Client: A tryptophan in a loop stands out at this site on the DUF6869 domain-containing protein from Modestobacter. I have that target and a 91-residue minibinder.

Target: MDLTWADAVPAYRRHHELSRGDGEAGGHRWALERVEDAVRDGDLPVEVLDAMVRDPDGDAEYRAHLAAGPLEDLLAHHTDAYAAAFADRCSADPRWVEALGGVWLEAAVWDRLPAVLQRIVPEPCRRVPAVPGPHPRAGRSRLSPAVADA

Starting binder: MSLLELLRELLELFEALIDAEPSDRAFYLSQIRIEAAEIKAQVKQLVKEGEISEEEAQEYSSILNYVAHPSESDPEEYEEMKDYIEYLINQ

The predicted pose of the binder on its target:
């Protein structure tokens, strides 16, 4: 199958729509995997993200999903590779501003953002996270993400 | 879907990941990331509706960010991540 990014953009949106609703999402599984692999590796082209954010068939719920998923992951884990490009897109299109308003980042990442993005991306709560369960079982610290051994 | 229903689906994805053949593992890892994103989006919506505080939502988001990225093959890590998800369910 000769699939391109141009085909992945609508297929990713359709996967999201069918997963919310009553349709079968399985026919678009390849687009989900391709986008998420590229997000993990920091290889998702900004032009593809731009096409997703600006998709005329996408609604506000879809853009909120893009914010909480790929946009947040890319800024959190690939900050230096994406922050300037996202700032440029926010200067050019209000749908980018809307989408990045739904991105939540840890303070250490947020502090490194360009000023344009700091005005758009909500400032994080800086309290120490509460212990999330009764006790750790594998000897991992829940209060220190830097110690995570996975 | 409700927040609880989404969290239970995330737990089921971890069970599927544990049982998965190697050729299916990438799909379940990707689904876990997508489901975590859906839950985060709903948590943010609940803050906007005044149903939970920003501090409570940050706890959900911190845990979801951790469990969204399991390593390729570490069943003890997956069990720990399931415990975090159960903690959120029982809140």
């Amino acid at each position: 199958m000769d699939l391109t990014w141009a085909d992945a953009v609508p297929a990713y949106r359709r996967h999201h729509e069918l997963s919310r609703g009553d349709g079968e999402a399985g026919g678009h599984r390849w687009a989900l995997e391709r986008v998420e692999d590229a997000v993990r590796d920091g290889d998702l082209p900004v032009e593809v993200l731009d096409a997703m954010v600006r998709d005329p068939d996408g609604d506000a719920e879809y853009r909120a999903h893009l914010a909480a998923g790929p946009l947040e992951d890319l800024l959190a884990h690939h900050t230096d590779a994406y922050a300037a490009a996202f700032a440029d897109r926010c200067s050019a299109d209000p749908r980018w501003v809307e989408a990045l308003g739904g991105v939540w980042l840890e303070a250490a990442v947020w502090d490194r953002l360009p000023a344009v993005l700091q005005r758009i991306v909500p400032e994080p709560c800086r309290r120490v996270p509460a212990v999330p369960g009764p006790h750790p079982r594998a000897g991992r610290s829940r209060l220190s993400p830097a110690v995570a051994d996975a | 879907m409700s927040l609880l229903e989404l969290l239970r689906e995330l737990l089921e994805l971890f069970e599927a990941l544990i049982d998965a053949e190697p050729s299916d593992r990438a799909f379940y890892l990707s689904q876990i990331r997508i489901e975590a994103a859906e839950i985060k989006a709903q948590v943010k919506q609940l803050v906007k509706e005044g149903e939970i505080s920003e501090e409570e939502a940050q706890e959900y988001s911190s845990i979801l960010n951790y469990v969204a990225h399991p390593s390729e093959s570490d069943p003890e890590e997956y069990e720990e991540m399931k415990d975090y998800i159960e903690y959120l369910i029982n809140q």

Consultant: That is the target's Trp104, in a site rich in charged side chains. Every structure and binding effect here is computed, with no experimental measurement. Each candidate is compared with the reference, the best design so far.

Client: Binder Ser30 rests against target Glu36, and binder Glu55 pairs with target Arg127. Does S30E with E55I reduce the hold?

Consultant: Yes, the predicted hold is greatly reduced, and no reliable pose emerges. Placing an acid beside Glu36 and removing a salt bridge could each contribute.

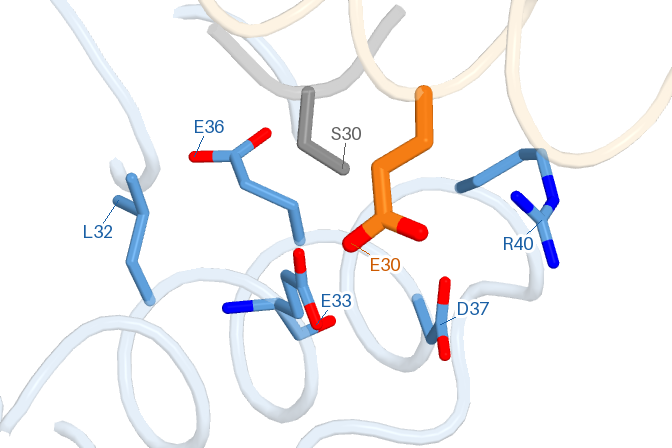
S30E near target Glu33, Glu36 and Asp37, with the old side chain gray, the new one orange and target residues blue. Each close-up shows one of several predicted models, with close polar atoms joined by dashes; the description keeps to bonds found in a majority of the models.

Client: Binder Lys44 forms a salt bridge with target Glu72 and touches Gly102 and Trp104; binder Gln58 meets target Cys125. Is K44W with Q58M stronger or weaker?

Consultant: Much weaker, by prediction, with no convincing placement. Tryptophan cannot replace the lysine's charge, a plausible but unisolated cause.

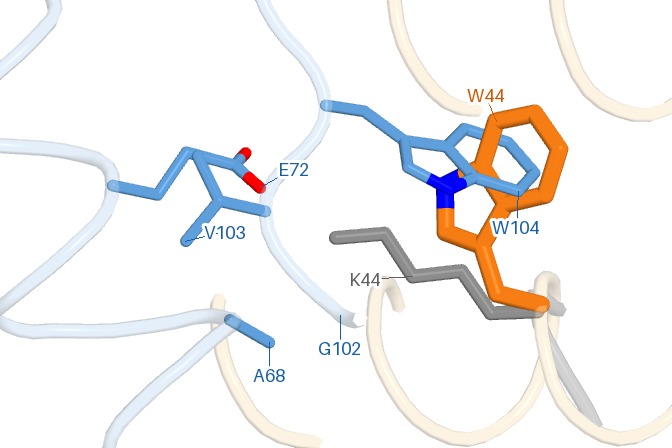
K44W laid onto the earlier pose, near target Glu72, Gly102 and Trp104.

Client: Binder Ser30 lies against target Glu36, and binder His69 against target His77. Determine whether binding rises after S30N and H69W.

Consultant: Yes, predicted binding rises sharply, making this the reference. The pose shifts, and Asn30 adds a hydrogen bond to target Asp37. Trp69 spreads across target Val39, Arg40, Asp73 and His77, hydrogen bonding to the histidine. A neutral amide probably suits the acidic patch, while the larger ring covers more surface.

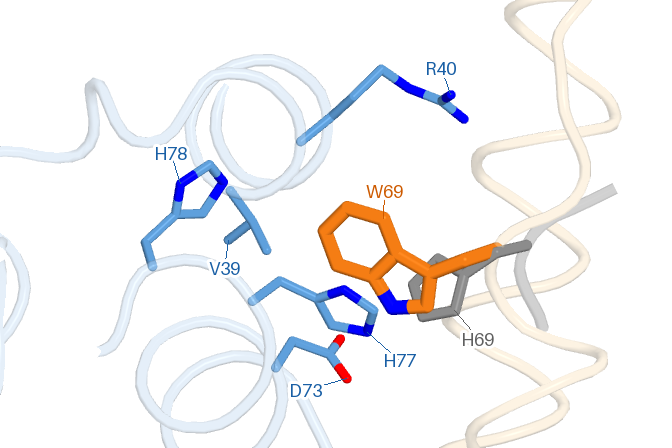
H69W among target Val39, Arg40, Asp73 and His77.

Client: Binder Tyr66 touches target Val131 and Pro132, while binder Glu80 has no lasting contact. Would you keep Y66F with E80G or drop it?

Consultant: Either way; predicted binding hardly shifts, so the reference stays. Phe66 retains Val131, and Gly80 grazes target His135. The tyrosine hydroxyl seems dispensable.

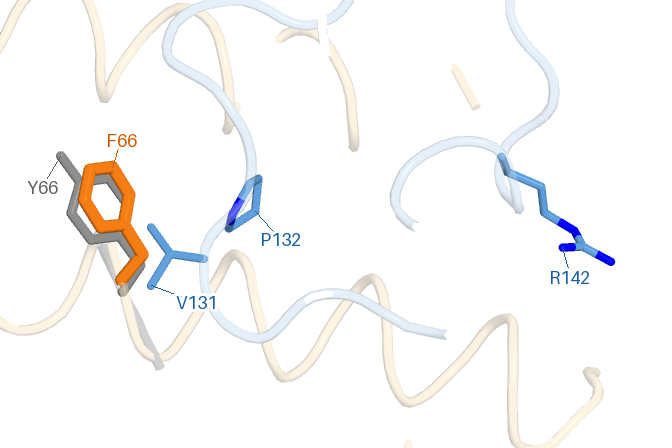
Y66F beside target Val131 and Pro132.

Client: Binder Arg33 pairs with target Glu36 but lies near Arg40; binder Val47 brushes target Trp104. Is R33N with V47I an upgrade or a downgrade?

Consultant: A large predicted downgrade. Ile47 settles against Trp104, but Asn33 only skims its neighbours, the pose moves, and binder Asn30 loses its packing against Glu36. Either the shorter side chain at 33 or the added bulk at 47 might unsettle the fit.

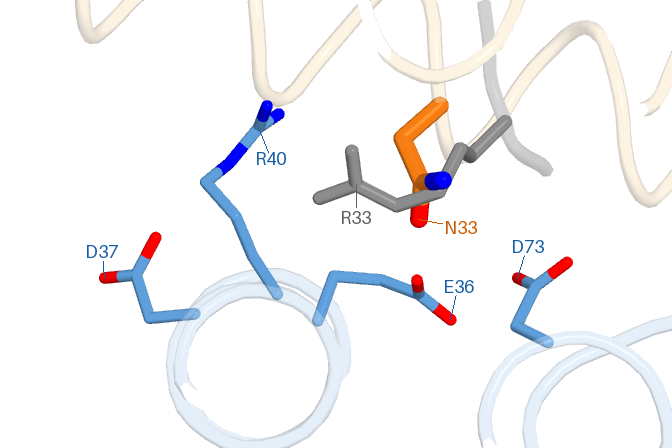
R33N near target Glu36, Arg40 and Asp73.

Client: Binder Gln58 touches target Pro124, Cys125 and Val128; binder Met81 has no regular partner. Before I order Q58H with M81I, does it hurt binding?

Consultant: No, it is predicted to help, and becomes the reference. His58 gives up a backbone hydrogen bond but lies against target Trp104 and Cys125, and binder Tyr87 reaches target Pro136. Ring against ring may explain the gain, though Ile81, still without a partner, could act indirectly.

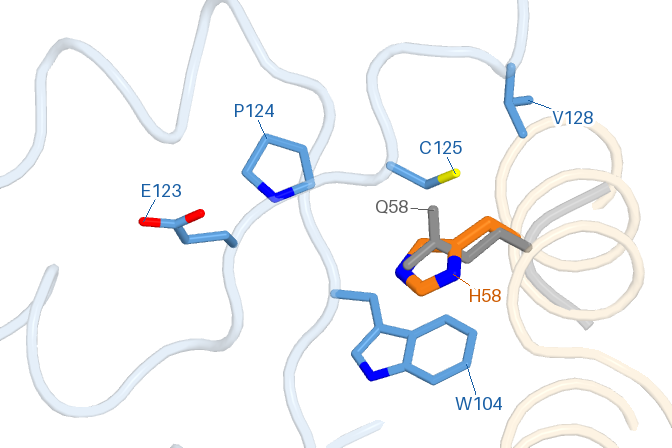
Q58H beside target Trp104, Pro124, Cys125 and Val128.

Client: Binder Lys40 bridges target Glu72 and Asp73 and bonds to Ala68's backbone; binder Glu80 now touches target His135. Does K40F with E80Y loosen the hold?

Consultant: Yes, the modelled hold is far weaker, without a dependable pose. Phenylalanine offers those acids neither charge nor hydrogen bonds, which may be why.

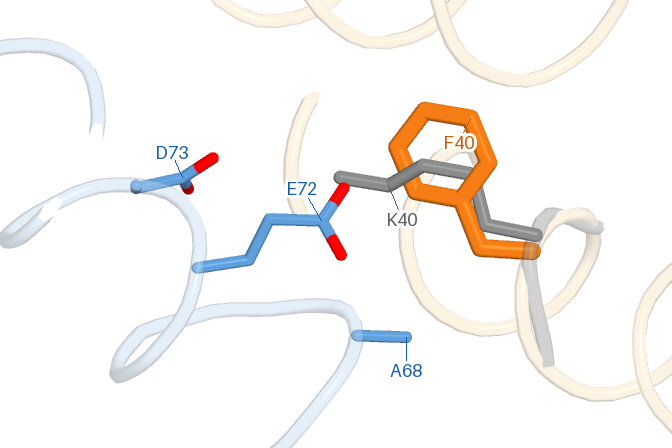
K40F laid onto the earlier pose, near target Ala68, Glu72 and Asp73.

Client: With binder Lys40 at those acids and binder Tyr66 on target Val131 and Pro132, is K40E with Y66R stronger or weaker?

Consultant: Far weaker in the prediction, again with no trustworthy pose. Glu40 would face like charges, and Arg66 puts a charge against a nonpolar patch.

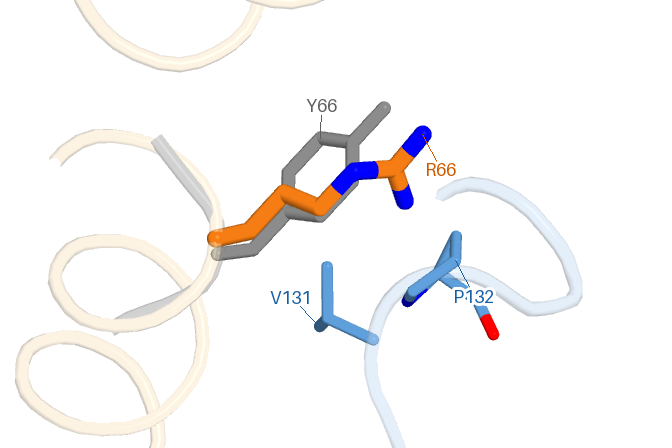
Y66R laid onto the earlier pose, near target Val131 and Pro132.

Client: Binder Gln31 grazes target Leu32; binder Tyr84 contacts target Val131, His135 and Pro136. Determine whether binding rises after Q31K and Y84T.

Consultant: No, computed binding falls steeply. Lys31 finds no steady partner, and Thr84 scarcely reaches His135. Losing the ring's coverage and its hydrogen bond to His135 is the likelier cause.

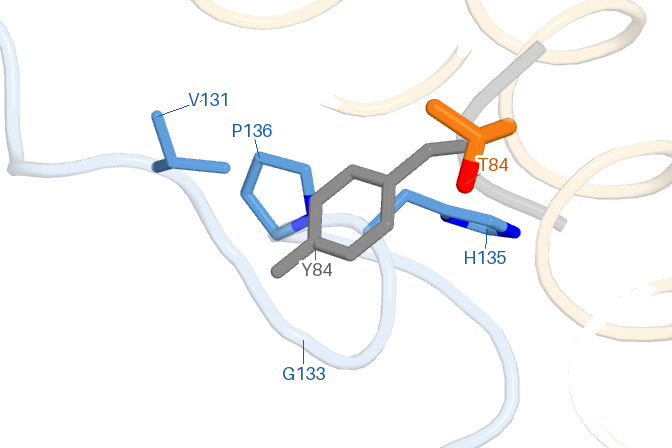
Y84T near target Val131, His135 and Pro136.

Client: Binder Lys44 pairs with target Glu72, and binder Tyr66 covers target Val131 and Pro132. Keep or drop K44Q with Y66E?

Consultant: Drop it; predicted binding suffers badly. The pose shifts. Gln44 retains target Gly102 and Trp104 but loses the salt bridge, while Glu66 approaches the like charge of target Glu106. Both changes look electrostatically unfavorable.

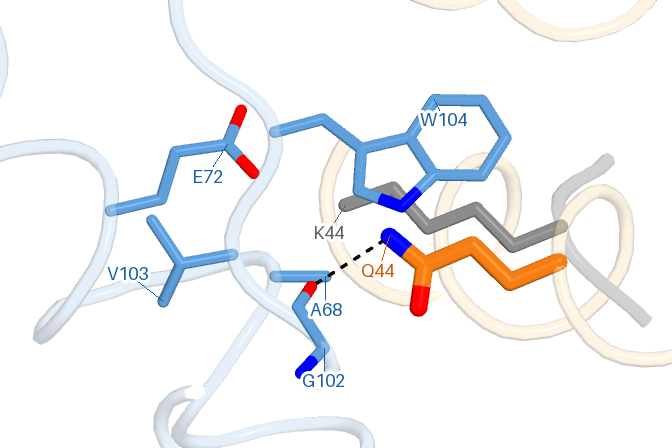
K44Q near target Glu72, Gly102 and Trp104.

Client: Next come K40L, E59N, Y66V and N90L. In the binder, Lys40 holds target Glu72 and Asp73, Glu59 brushes target Val128, Tyr66 meets target Val131 and Pro132, and Asn90 has no stable contact. Upgrade or downgrade?

Consultant: A severe predicted downgrade, with no credible pose. Four substitutions obscure the cause, but losing Lys40's charge again is a reasonable suspect.

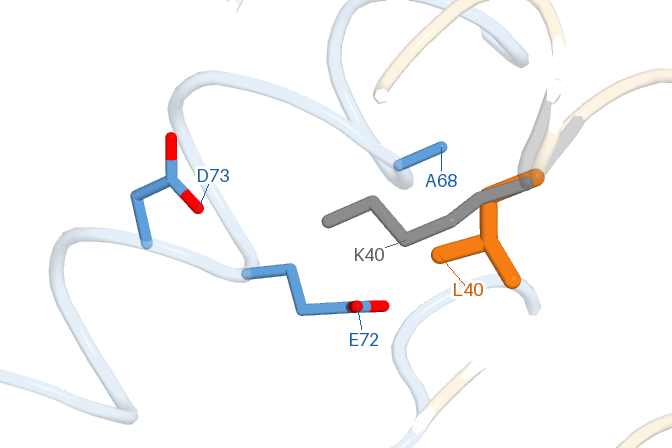
K40L laid onto the earlier pose, near target Ala68, Glu72 and Asp73.

Client: In the binder, Phe27 touches target Arg29, Arg33 sits near target Arg40, Ile34 meets target Leu32 and Glu36, and Ser62 hydrogen bonds to target Glu106. Before I order F27Q, R33Q, I34F and S62R together, do they hurt binding?

Consultant: No, they help in the prediction, giving a new reference. Phe34 nestles among target Tyr12, His15, His16, Leu32 and His65. Arg62 forms a salt bridge with Glu106 and bonds to the target backbone at Cys125, Val128 and Pro129. Gln33 hydrogen bonds to Glu36 and Arg40, while Gln27 makes only glancing contact. Fuller packing and better charge matching probably contribute, but no substitution earns sole credit.

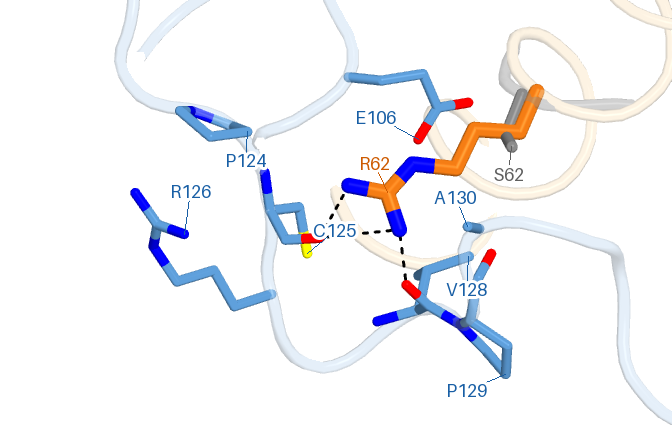
S62R beside target Glu106, Cys125, Val128 and Pro129.

Client: Binder Gln27 skims target Arg29 and Glu33; binder Ile39 has no steady contact. Does Q27G with I39V reduce the hold?

Consultant: No, the predicted hold is essentially unaffected, and the reference stands. Gly27 still grazes Glu33 and Val39 has no partner, so there seems little to lose.

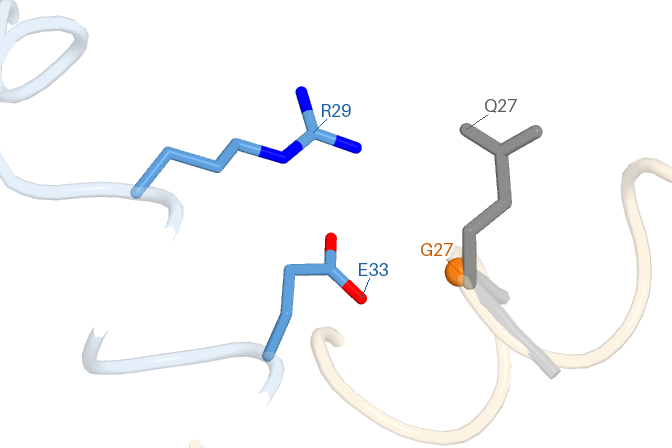
Q27G near target Arg29 and Glu33.

Client: Binder Gln33 bonds to target Glu36 and Arg40, while binder Tyr66 now lacks a regular partner. Is Q33R with Y66S stronger or weaker?

Consultant: Neither; it is predicted about on par, so the reference remains. Arg33 only brushes those residues, Ser66 grazes target Val131, and binder Asn30 loses its bond to Arg40. The glutamine's hydrogen bonds apparently matter less than they appear to.

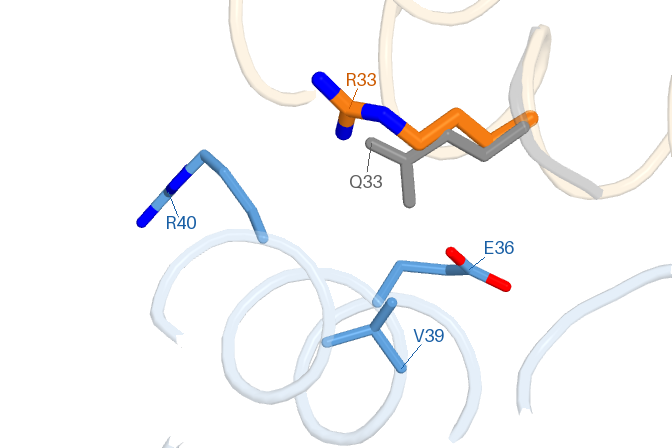
Q33R near target Glu36, Val39 and Arg40.

Client: Binder Gln27 lightly touches target Arg29 and Glu33, and binder Glu77 has no lasting contact. Determine whether binding rises after Q27G with E77V.

Consultant: No, computed binding stays flat, and neither is carried forward. Gly27 keeps those faint contacts and Val77 gains none, suggesting both are peripheral.

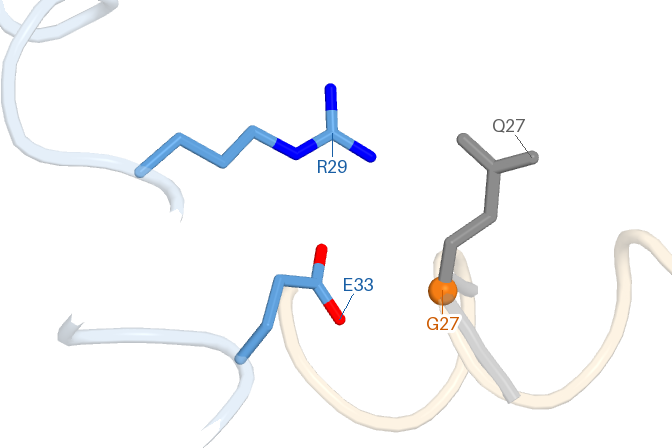
Q27G beside target Arg29 and Glu33.

Client: Binder Gln33 bonds to target Glu36 and Arg40, and binder Lys44 pairs with target Glu72. Keep or drop Q33W with K44L?

Consultant: Drop it; predicted binding suffers. Trp33 reaches target Tyr12, Leu32, Val39 and Pro70 as the pose shifts. Leu44 still touches target Gly102 and Trp104 but forms no salt bridge. The extra packing may not repay that loss, or the bulky ring may itself displace the binder.

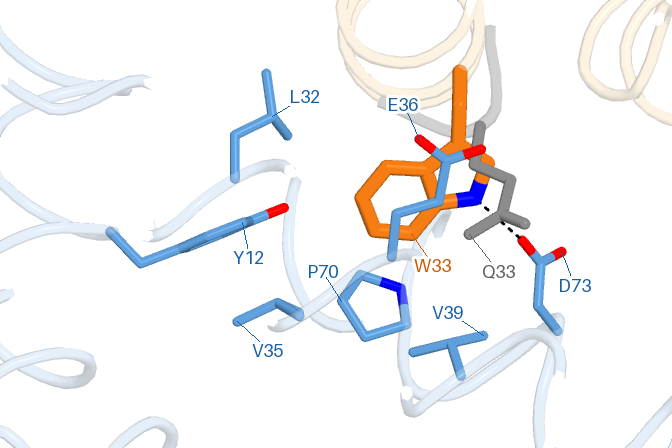
Q33W among target Tyr12, Leu32, Glu36, Val39, Pro70 and Asp73.

Client: Binder Gln33 has those same bonds, and binder Asp83 pairs with target Arg137. Is Q33D with D83R an upgrade or a downgrade?

Consultant: Neither; a predicted sideways move, leaving the reference unchanged. Asp33 sits near the like charges of target Glu36 and Asp73, and Arg83 loses contact. The contacts don't explain why this costs so little.

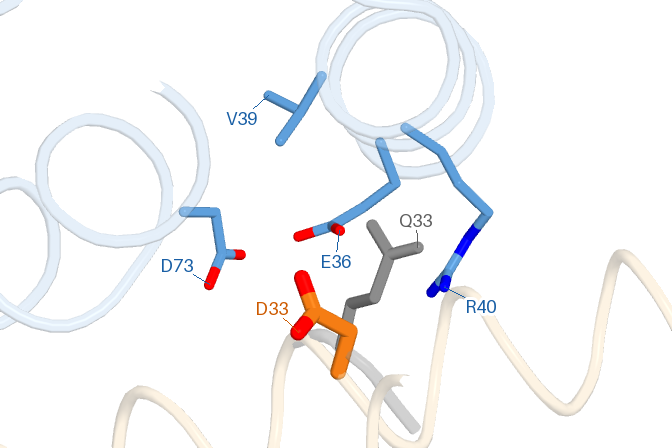
Q33D near target Glu36, Arg40 and Asp73.

Client: Which design is best overall?

Consultant: The one carrying F27Q, S30N, R33Q, I34F, Q58H, S62R, H69W and M81I. It is predicted to bind far better than the start, with a confidently modelled interface.

Final binder: MSLLELLRELLELFEALIDAEPSDRAQYLNQIQFEAAEIKAQVKQLVKEGEISEEEAHEYSRILNYVAWPSESDPEEYEEIKDYIEYLINQ

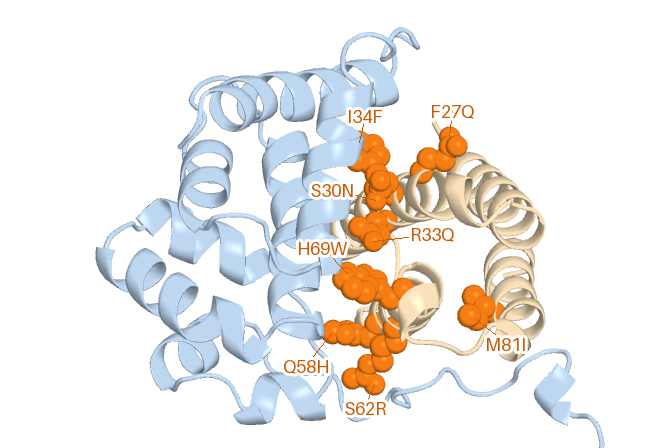
The whole final complex, with the target pale blue, the binder pale orange and side chains that differ from the start as orange spheres.

Client: What does this target want from a binder?

Consultant: The predictions favor lysines at binder positions 40 and 44, facing the target's acidic Glu72 and Asp73 patch. Every candidate replacing either fares worse, though always alongside other substitutions.

They also favor rings on the binder: Phe34 in the target's histidine-rich pocket, His58 against target Trp104, Trp69 across target Val39 and His77, and Tyr84 by target Val131 and Pro132. Binder Asn30 supplies neutral hydrogen bonding near target Asp37, and binder Arg62 engages target Glu106 and the nearby loop backbone. These preferences are inferred from combined substitutions.

In the final design, binder position 27 tolerates glycine, 33 accepts glutamine, arginine or aspartate, and 66 accepts serine. The predictions argue against acids at binder positions 30 and 40, shrinking Tyr84, and trading either lysine's charge for hydrophobic bulk.